# Designing an antibody Fv against a ferredoxin oxidoreductase subunit

The target is 2-oxoglutarate ferredoxin oxidoreductase subunit delta from Clostridia.

Target sequence (residues written without a prefix): MARGILTFHMDRCKACELCVHFCPKGTLGLDKKIINALGYHPVTAVDPESCTGCGTCALMCPDLVIEVERE

Starting Fv (heavy chain H:, light chain L:, each numbered sequentially): VH: EVQLVESGGGLVQPGGSLRLSCAASGFTLSDYIMHWVRQAPGKGLEWVASIFAGLGLTSYADSVKGRFTISADTSKNTAYLQMNSLRAEDTAVYYCARAFPPGGEGRLGTFEYWGQGTLVTVSS VL: DIQMTQSPSSLSASVGDRVTITCRASQSISNRLAWYQQKPGKAPKLLIYSASTLQSGVPSRFSGSRSGTDFTLTISSLQPEDFATYYCQQSSGSLKTFGQGTKVEIK

Predicted complex (target, then binder):
């Protein structure tokens, strides 16, 4: 089964939540335990095992936060 | 003044089709995420679909995937819900709703403004 | 899928009572929870967003709180106009799931 591996450039994230809202698998959320250099709670994978590697989140992110690889 | 006005509801037989409209005024529709939410008679609320027309993004509840299509015509400031292969369990009042603008934690996907709803009855 | 379990399904209370309604999420949703009020024959009205932030124009007797995956709507002193059904709603990921609703009846 193909699985996605996500890498986050968290210091670019402005917490707009588009990727969270439109991820079809519910993989993403904001990390409430950290504040990045811009002063926001950055995006993280709250359910990393649900990621299929479709890449939609990376394509829609206006701040280029997310890189997607497939195993 | 923000207003959302749904139209296009009515009586339809199972297997039929219907197109709902949500005419928006007081804001530019493509700047917001628009949603359809339905409520079966005497029942709770069920989210149906979302569109962010500004970026061409859509999402659907599993119960309607493959049967319903959400779309928008930005020149008419109107969102649509095309409903195909209708079933009795699709009988509901259909509300159109606007989320908060993108940005700010916990606001996206929260329904700030609602229309008054349009009734769809699927019955033979 | 994230399920929202709302309780109680109904309650009766007197004007002036403190009313508490709870929602439990089946997994973490952070603070991505809203509360809505719906009166018969009307569209829902947003009360609380981001778990605890009061929407503009909503009376201060309404408040929201979060403990882990448990969320609470509190009406500190119930008023006659608070007769309604209340729904919680989560928006983590692409799915938007409502609780089953709580009907509040005023004696």
């Amino acid at each position: 089964m193909a699985r996605g591996i996500l890498t986050f450039h968290m210091d670019r994230c402005k917490a707009c939540e588009l990727c969270v809202h439109f991820c079809p698998k519910g993989t993403l959320g904001l990390d409430k335990k950290i504040i990045n250099a811009l002063g926001y709670h950055p995006v993280t994978a709250v359910d990393p095992e649900s990621c299929t590697g479709c890449g939609t989140c990376a394509l829609m992110c206006p701040d280029l936060v997310i890189e997607v690889e497939r195993e | 003044e923000v207003q959302l006005v749904e139209s296009g509801g009515g009586l339809v037989q199972p297997g039929g089709s219907l197109r709902l409209s949500c005419a928006a005024s007081g804001f530019t529709l493509s700047d917001y995420i628009m949603h359809w939410v339905r409520q079966a008679p005497g029942k709770g609320l069920e989210w149906v679909a979302s569109i962010f027309a500004g970026l061409g993004l859509t999402s659907y509840a599993d119960s309607v995937k493959g049967r319903f299509t959400i779309s928008a015509d930005t020149s008419k400031n109107t969102a649509y819900l095309q409903m195909n292969s209708l079933r009795a369990e699709d009988t509901a009042v259909y509300y159109c709703a606007r989320a908060f603008p993108p940005g700010g934690e916990g606001r996206l996907g929260t329904f700030e403004y609602w229309g008054q709803g349009t009734l769809v009855t699927v019955s033979s | 899928d994230i399920q929202m379990t709302q309780s109680p399904s109904s309650l009766s209370a007197s004007v002036g009572d403190r009313v508490t309604i709870t929602c439990r999420a089946s997994q973490s949703i952070s603070n991505r929870l809203a509360w809505y009020q719906q009166k018969p024959g009307k569209a829902p009205k947003l009360l609380i967003y981001s778990a605890s932030t009061l929407q503009s124009g909503v009376p201060s007797r309404f408040s929201g709180s979060r403990s882990g995956t448990d969320f609470t709507l509190t009406i500190s002193s119930l008023q006659p106009e608070d007769f309604a059904t209340y729904y919680c709603q989560q928006s983590s990921g692409s799915l938007k799931t409502f609780g089953q609703g709580t009907k509040v009846e005023i004696k």

All structures and binding effects here are computational predictions, with no experimental measurement behind them.

## Round 1: H:G109->I/L:G93->R/L:S94->R

Problem: What happens when CDR-H3 gains an isoleucine and CDR-L3 two arginines?

Solution: Predicted binding is about the same. Neither the starting design nor this variant settles into a reliable pose, so there are no contacts to interpret. The starting design remains the template, the best design so far.

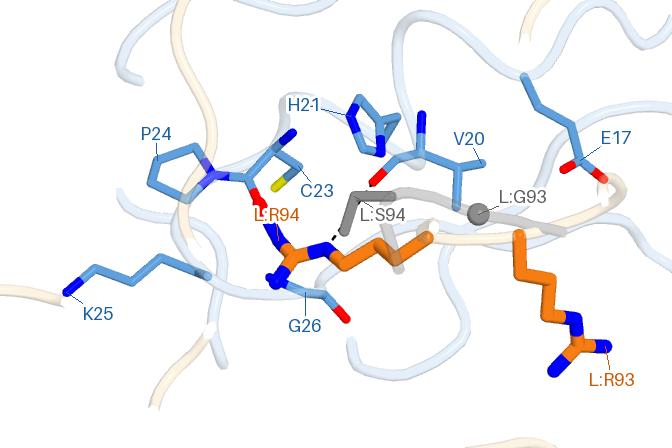
L:S94->R and L:G93->R near H21 and P24, with old side chains gray (overlaid on the new pose), new ones orange and target residues blue. Only one of the repeated predictions is pictured each time, with dashes for its possible hydrogen bonds; the text goes by what most predictions agree on, which may be fewer bonds.

## Round 2: L:S30->N/L:R32->Y/L:K96->Y

Problem: How do an asparagine and a tyrosine in CDR-L1 fare alongside a CDR-L3 tyrosine?

Solution: The mutations are predicted to be tolerated, without real gain. Contacts do emerge: L:N30 rests against K32, L:Y32 hydrogen-bonds to E17 and K32, and L:Y96 to H21. Why these bring no advantage is unclear, and the template stays.

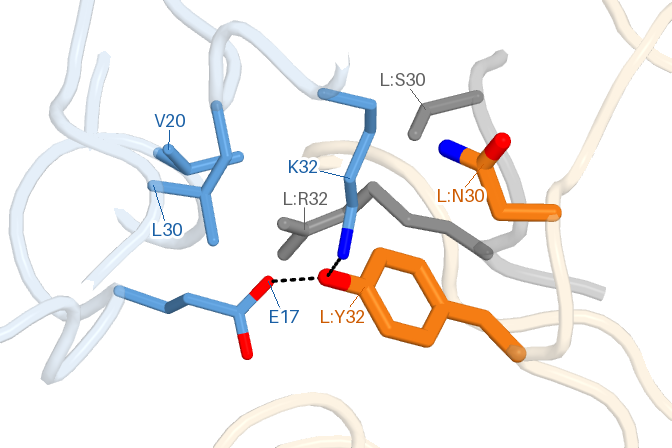
L:R32->Y and L:S30->N beside E17, V20, L30 and K32.

## Round 3: H:S50->D/H:P102->L/H:E105->L

Problem: What follows from an aspartate in CDR-H2 and two leucines in CDR-H3?

Solution: Predicted binding is again essentially unchanged. H:D50 hydrogen-bonds to H21 and touches F22, H:L102 meets the hydrophobic L18, and H:L105 only grazes E17. None is carried forward.

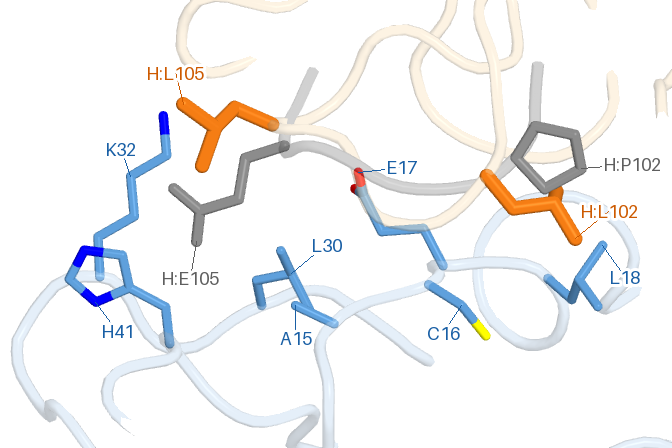
H:E105->L and H:P102->L near E17, L18, L30 and K32.

## Round 4: H:P102->L/L:R32->Y/L:G93->R

Problem: What happens when one mutation from each earlier round is combined?

Solution: This design is predicted to bind far better and becomes the template. A defined pose replaces an uncertain one, with H:L102 against L18 and L:R93 against G26. L:Y32 lies on E17, V20 and G29 and hydrogen-bonds to E17 and the L30 backbone, a setting that suits a ring with a polar tip. Each mutation has appeared before without overall benefit, so they may work cooperatively.

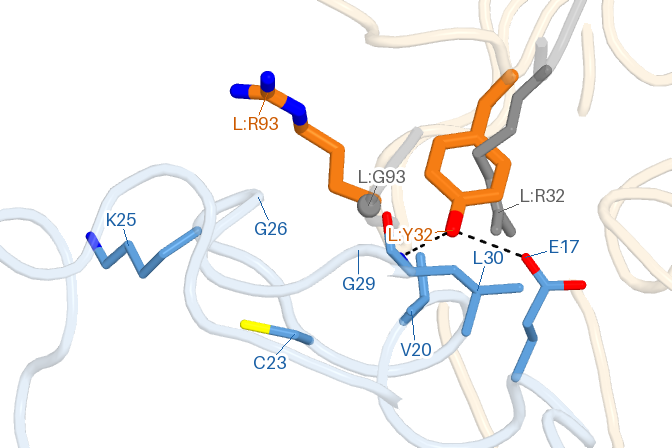
L:R32->Y and L:G93->R with E17, V20, G26, G29 and L30.

## Round 5: H:E105->F/H:R107->G/H:L108->G

Problem: How does CDR-H3 respond to a phenylalanine and two glycines?

Solution: Predicted binding is stronger, and this becomes the template. H:F105 gives up the glutamate's salt bridge to K32 but covers L30, K32 and H41. Its backbone hydrogen-bonds to E17, as does that of H:G107, where arginine made scant contact. H:G108 sheds most of the leucine's packing on E17, L18 and H21, while H:G103 gains a backbone bond to A15. The glycines plausibly let the loop lie closer, though no single mutation can be credited.

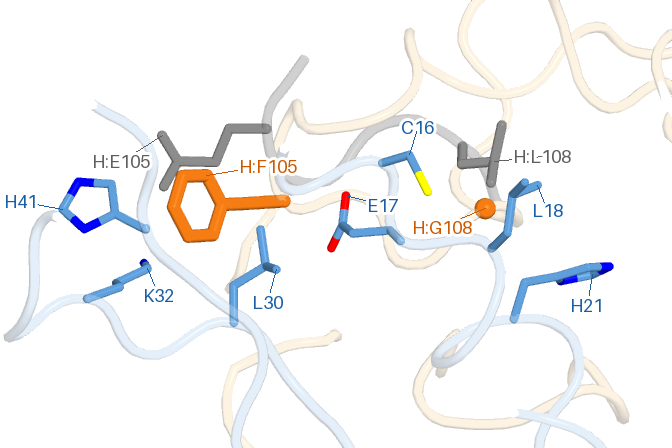
H:E105->F and H:L108->G among E17, H21, L30, K32 and H41.

## Round 6: H:L57->I/H:G108->Q/L:R93->Q

Problem: What do a CDR-H2 isoleucine and a glutamine in each CDR3 do?

Solution: The trio is predicted to diminish binding sharply and is dropped. H:I57 keeps the leucine's contacts with F22 and M60. L:Q93 trades packing on K25 and G26 for a hydrogen bond to the P24 backbone. H:Q108 reaches E17, but H:G103 and H:G104 lose their backbone bonds to it, suggesting that the loop is displaced.

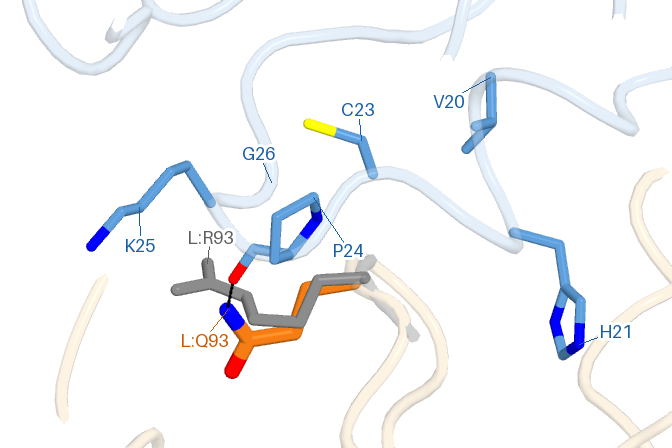
L:R93->Q beside P24, K25 and G26.

## Round 7: H:F52->Y/H:S59->R/H:F105->I

Problem: How do two larger CDR-H2 residues fare with an isoleucine in CDR-H3?

Solution: The variant is a poorer predicted binder, so the template stays. H:Y52 still sits on L18 and F22, and H:R59 adds a hydrogen bond to the F22 backbone. However, H:I105 makes no lasting contact, and H:G103 loses its bonds to A15 and E17. A short, branched side chain probably cannot cover the patch that phenylalanine spans.

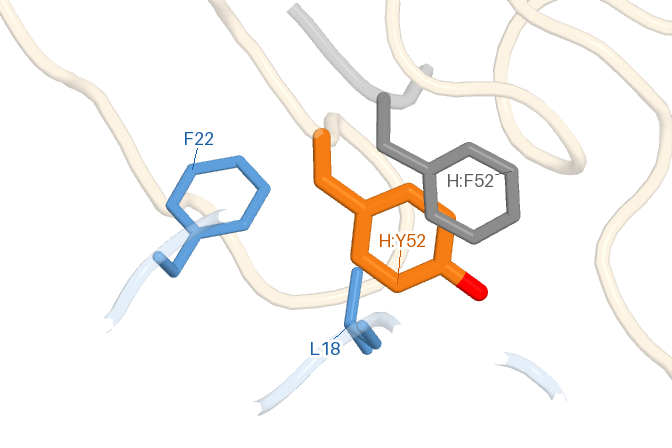
H:F52->Y next to L18 and F22.

## Round 8: H:F105->W/L:Y32->W/L:S50->T

Problem: What if two aromatics become tryptophan and a CDR-L2 serine becomes threonine?

Solution: Predicted binding is much weaker, and the set is discarded. No dependable pose remains. In the template, H:F105 and L:Y32 both engage E17 and L30, while L:S50 hydrogen-bonds to K32. Enlarging all three may overcrowd this region, and tryptophan also lacks tyrosine's hydroxyl.

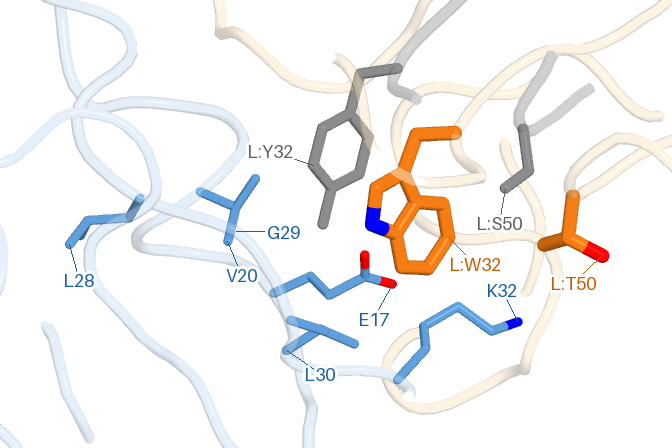
L:Y32->W and L:S50->T near E17, V20, L30 and K32.

## Round 9: H:G109->I

Problem: What does this CDR-H3 isoleucine do on its own?

Solution: It is predicted to be damaging and is not kept. Glycine only brushes H21, whereas H:I109 packs against it and adds a backbone hydrogen bond. Yet H:S50 loses its bond to H21, and H:G103 its bonds to A15 and E17. The bulk seems to buy a local contact by shifting the rest of the loop.

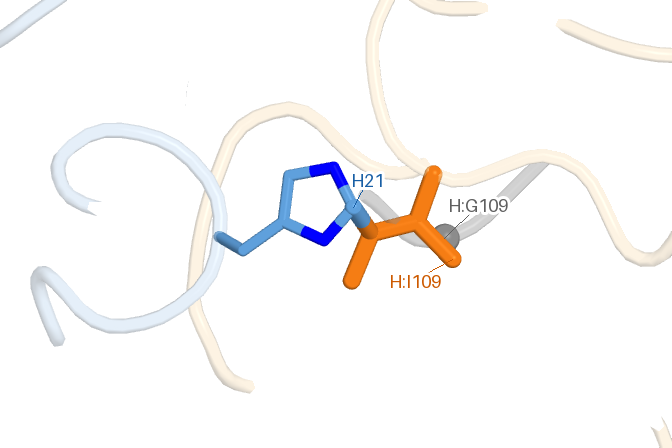
H:G109->I beside H21.

## Round 10: H:L55->G/H:L57->T/L:Y32->F

Problem: What follows from replacing two CDR-H2 leucines and removing a CDR-L1 hydroxyl?

Solution: The design is predicted to bind far worse, leaving the template in place. The pose becomes uncertain. Phenylalanine cannot make the side-chain hydrogen bonds of L:Y32, and threonine offers less hydrophobic surface than H:L57 presents to F22 and M60. Either could matter, as could glycine's flexibility at H:55, where leucine only skims L18 and M60.

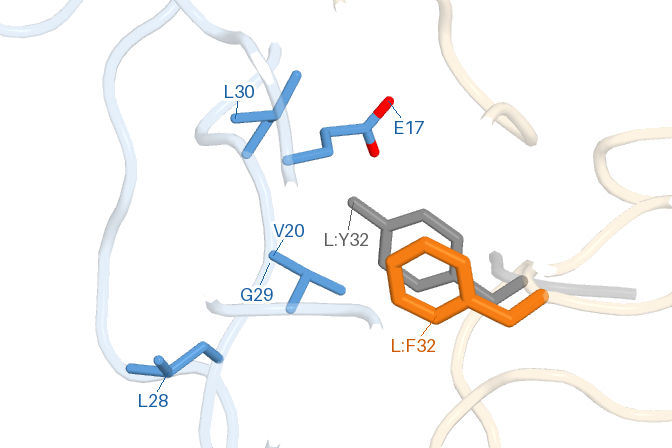
L:Y32->F with E17, V20, G29 and L30.

## Round 11: H:L57->I/L:Y32->T/L:S94->G

Problem: How does the CDR-H2 isoleucine fare with two smaller light-chain residues?

Solution: This is a much poorer predicted binder and is set aside. H:I57 again holds F22 and M60, but L:T32 loses all of the tyrosine's contacts, presumably for lack of reach. L:G94 bonds to the V20 backbone instead of H21 and C23, and no longer touches F22.

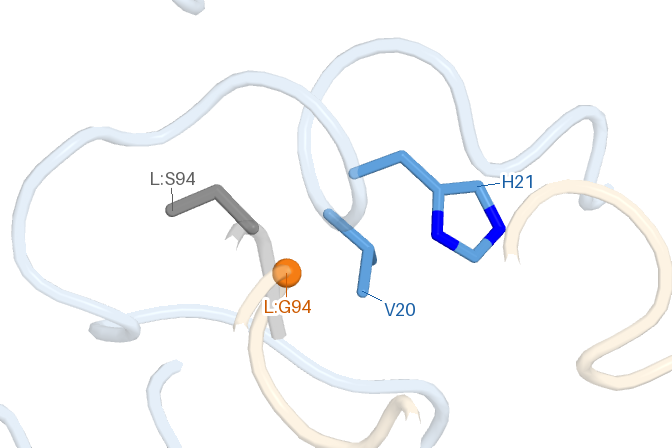
L:S94->G near V20 and H21, with the old binder overlaid on the new pose.

## Round 12: H:F105->L/L:S92->V/L:S94->T

Problem: What do a CDR-H3 leucine and two β-branched CDR-L3 residues do?

Solution: They are predicted to be highly damaging and are rejected. No convincing pose forms. The ring that covers L30, K32 and H41 is gone. Branching might also strain CDR-L3, where L:S92 skims V20, G26 and L28, and L:S94 pairs with the target's backbone.

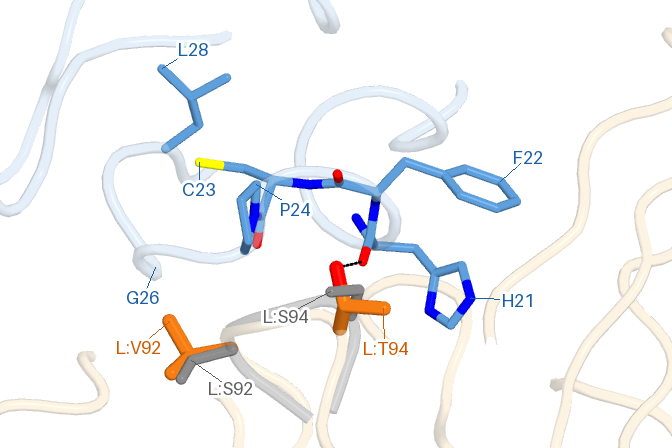
L:S94->T and L:S92->V near H21, F22, C23, G26 and L28.

## Round 13: L:S94->R

Problem: What does this CDR-L3 arginine from round 1 do on its own?

Solution: It is predicted to boost binding and joins the template. L:R94 keeps serine's backbone bonds to H21 and C23 and its contact with F22, and now reaches P24. The long side chain's added packing appears to outweigh the loss of H:S59 against F22 and L:K96 against H21.

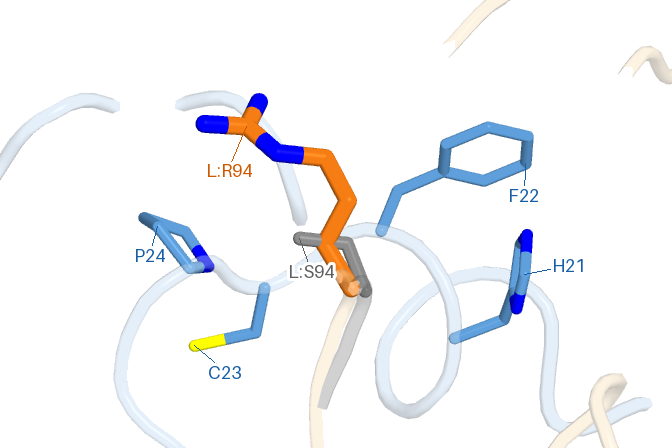
L:S94->R with H21, F22, C23 and P24.

## Round 14: H:G109->I/H:F111->A/L:S30->N

Problem: How does the CDR-H3 isoleucine fare with a nearby alanine and a CDR-L1 asparagine?

Solution: Predicted binding is weaker, so the template stands. H:I109 again engages H21, while backbone bonds from H:G103 to C16 and H:F105 to E17 disappear, echoing round 9. L:N30 has less contact with V46 than serine does. Neither residue at H:111 steadily touches the target, so any effect there is probably indirect.

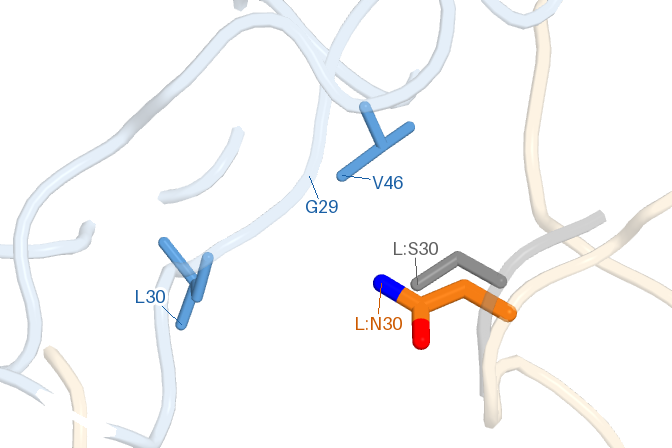
L:S30->N near G29, L30 and V46.

## Round 15: H:G107->R/H:G109->I/L:S30->N

Problem: What if the same isoleucine and asparagine accompany the original arginine at H:107?

Solution: This variant is predicted to bind much worse and is not adopted. H:R107 hardly reaches E17 despite their opposite charges, and the glycine's backbone bond is lost. H:I109 and L:N30 make much the same side-chain contacts as in round 14. Bonds from H:G103 to C16, H:F105 to E17 and L:S50 to K32 also vanish, suggesting that CDR-H3 fits poorly with both glycines replaced.

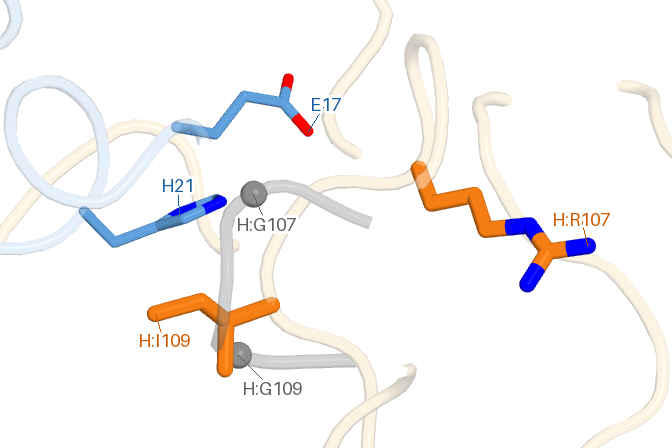
H:G107->R and H:G109->I near E17 and H21, with the old binder overlaid on the new pose.

## The best design

The round 13 design, carrying H:P102->L/H:E105->F/H:R107->G/H:L108->G/L:R32->Y/L:G93->R/L:S94->R, is predicted to bind far better than the start, with moderate confidence in its interface.

Its sequence: VH: EVQLVESGGGLVQPGGSLRLSCAASGFTLSDYIMHWVRQAPGKGLEWVASIFAGLGLTSYADSVKGRFTISADTSKNTAYLQMNSLRAEDTAVYYCARAFPLGGFGGGGTFEYWGQGTLVTVSS VL: DIQMTQSPSSLSASVGDRVTITCRASQSISNYLAWYQQKPGKAPKLLIYSASTLQSGVPSRFSGSRSGTDFTLTISSLQPEDFATYYCQQSSRRLKTFGQGTKVEIK

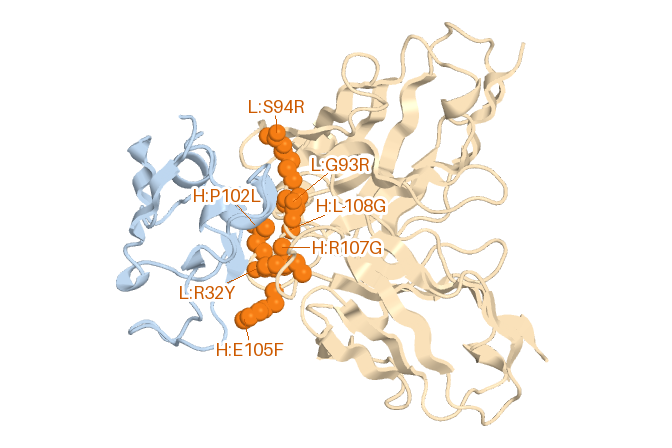
The whole complex, with the target pale blue, the binder pale orange and side chains that differ from the start as orange spheres.

## What this target wants

The predictions favor tyrosine at L:32, bonding to E17 and the L30 backbone, and phenylalanine at H:105, covering L30, K32 and H41. Hydrophobic H:L102, H:F52 and H:L57 cover L18, F22 and M60. Long side chains suit CDR-L3, where L:R93 and L:R94 lie along F22 and P24 to G26. Polar L:S50 and L:K96 hydrogen-bond to K32 and H21.

They also favor a glycine-rich CDR-H3 whose backbone bonds to C16, E17 and H21. Avoid bulk at H:107 to H:109, and be wary of replacing L:Y32 or H:F105, although only H:G109->I is shown to be unfavorable in isolation. An extra contact is worth having when the surrounding loop keeps its hold.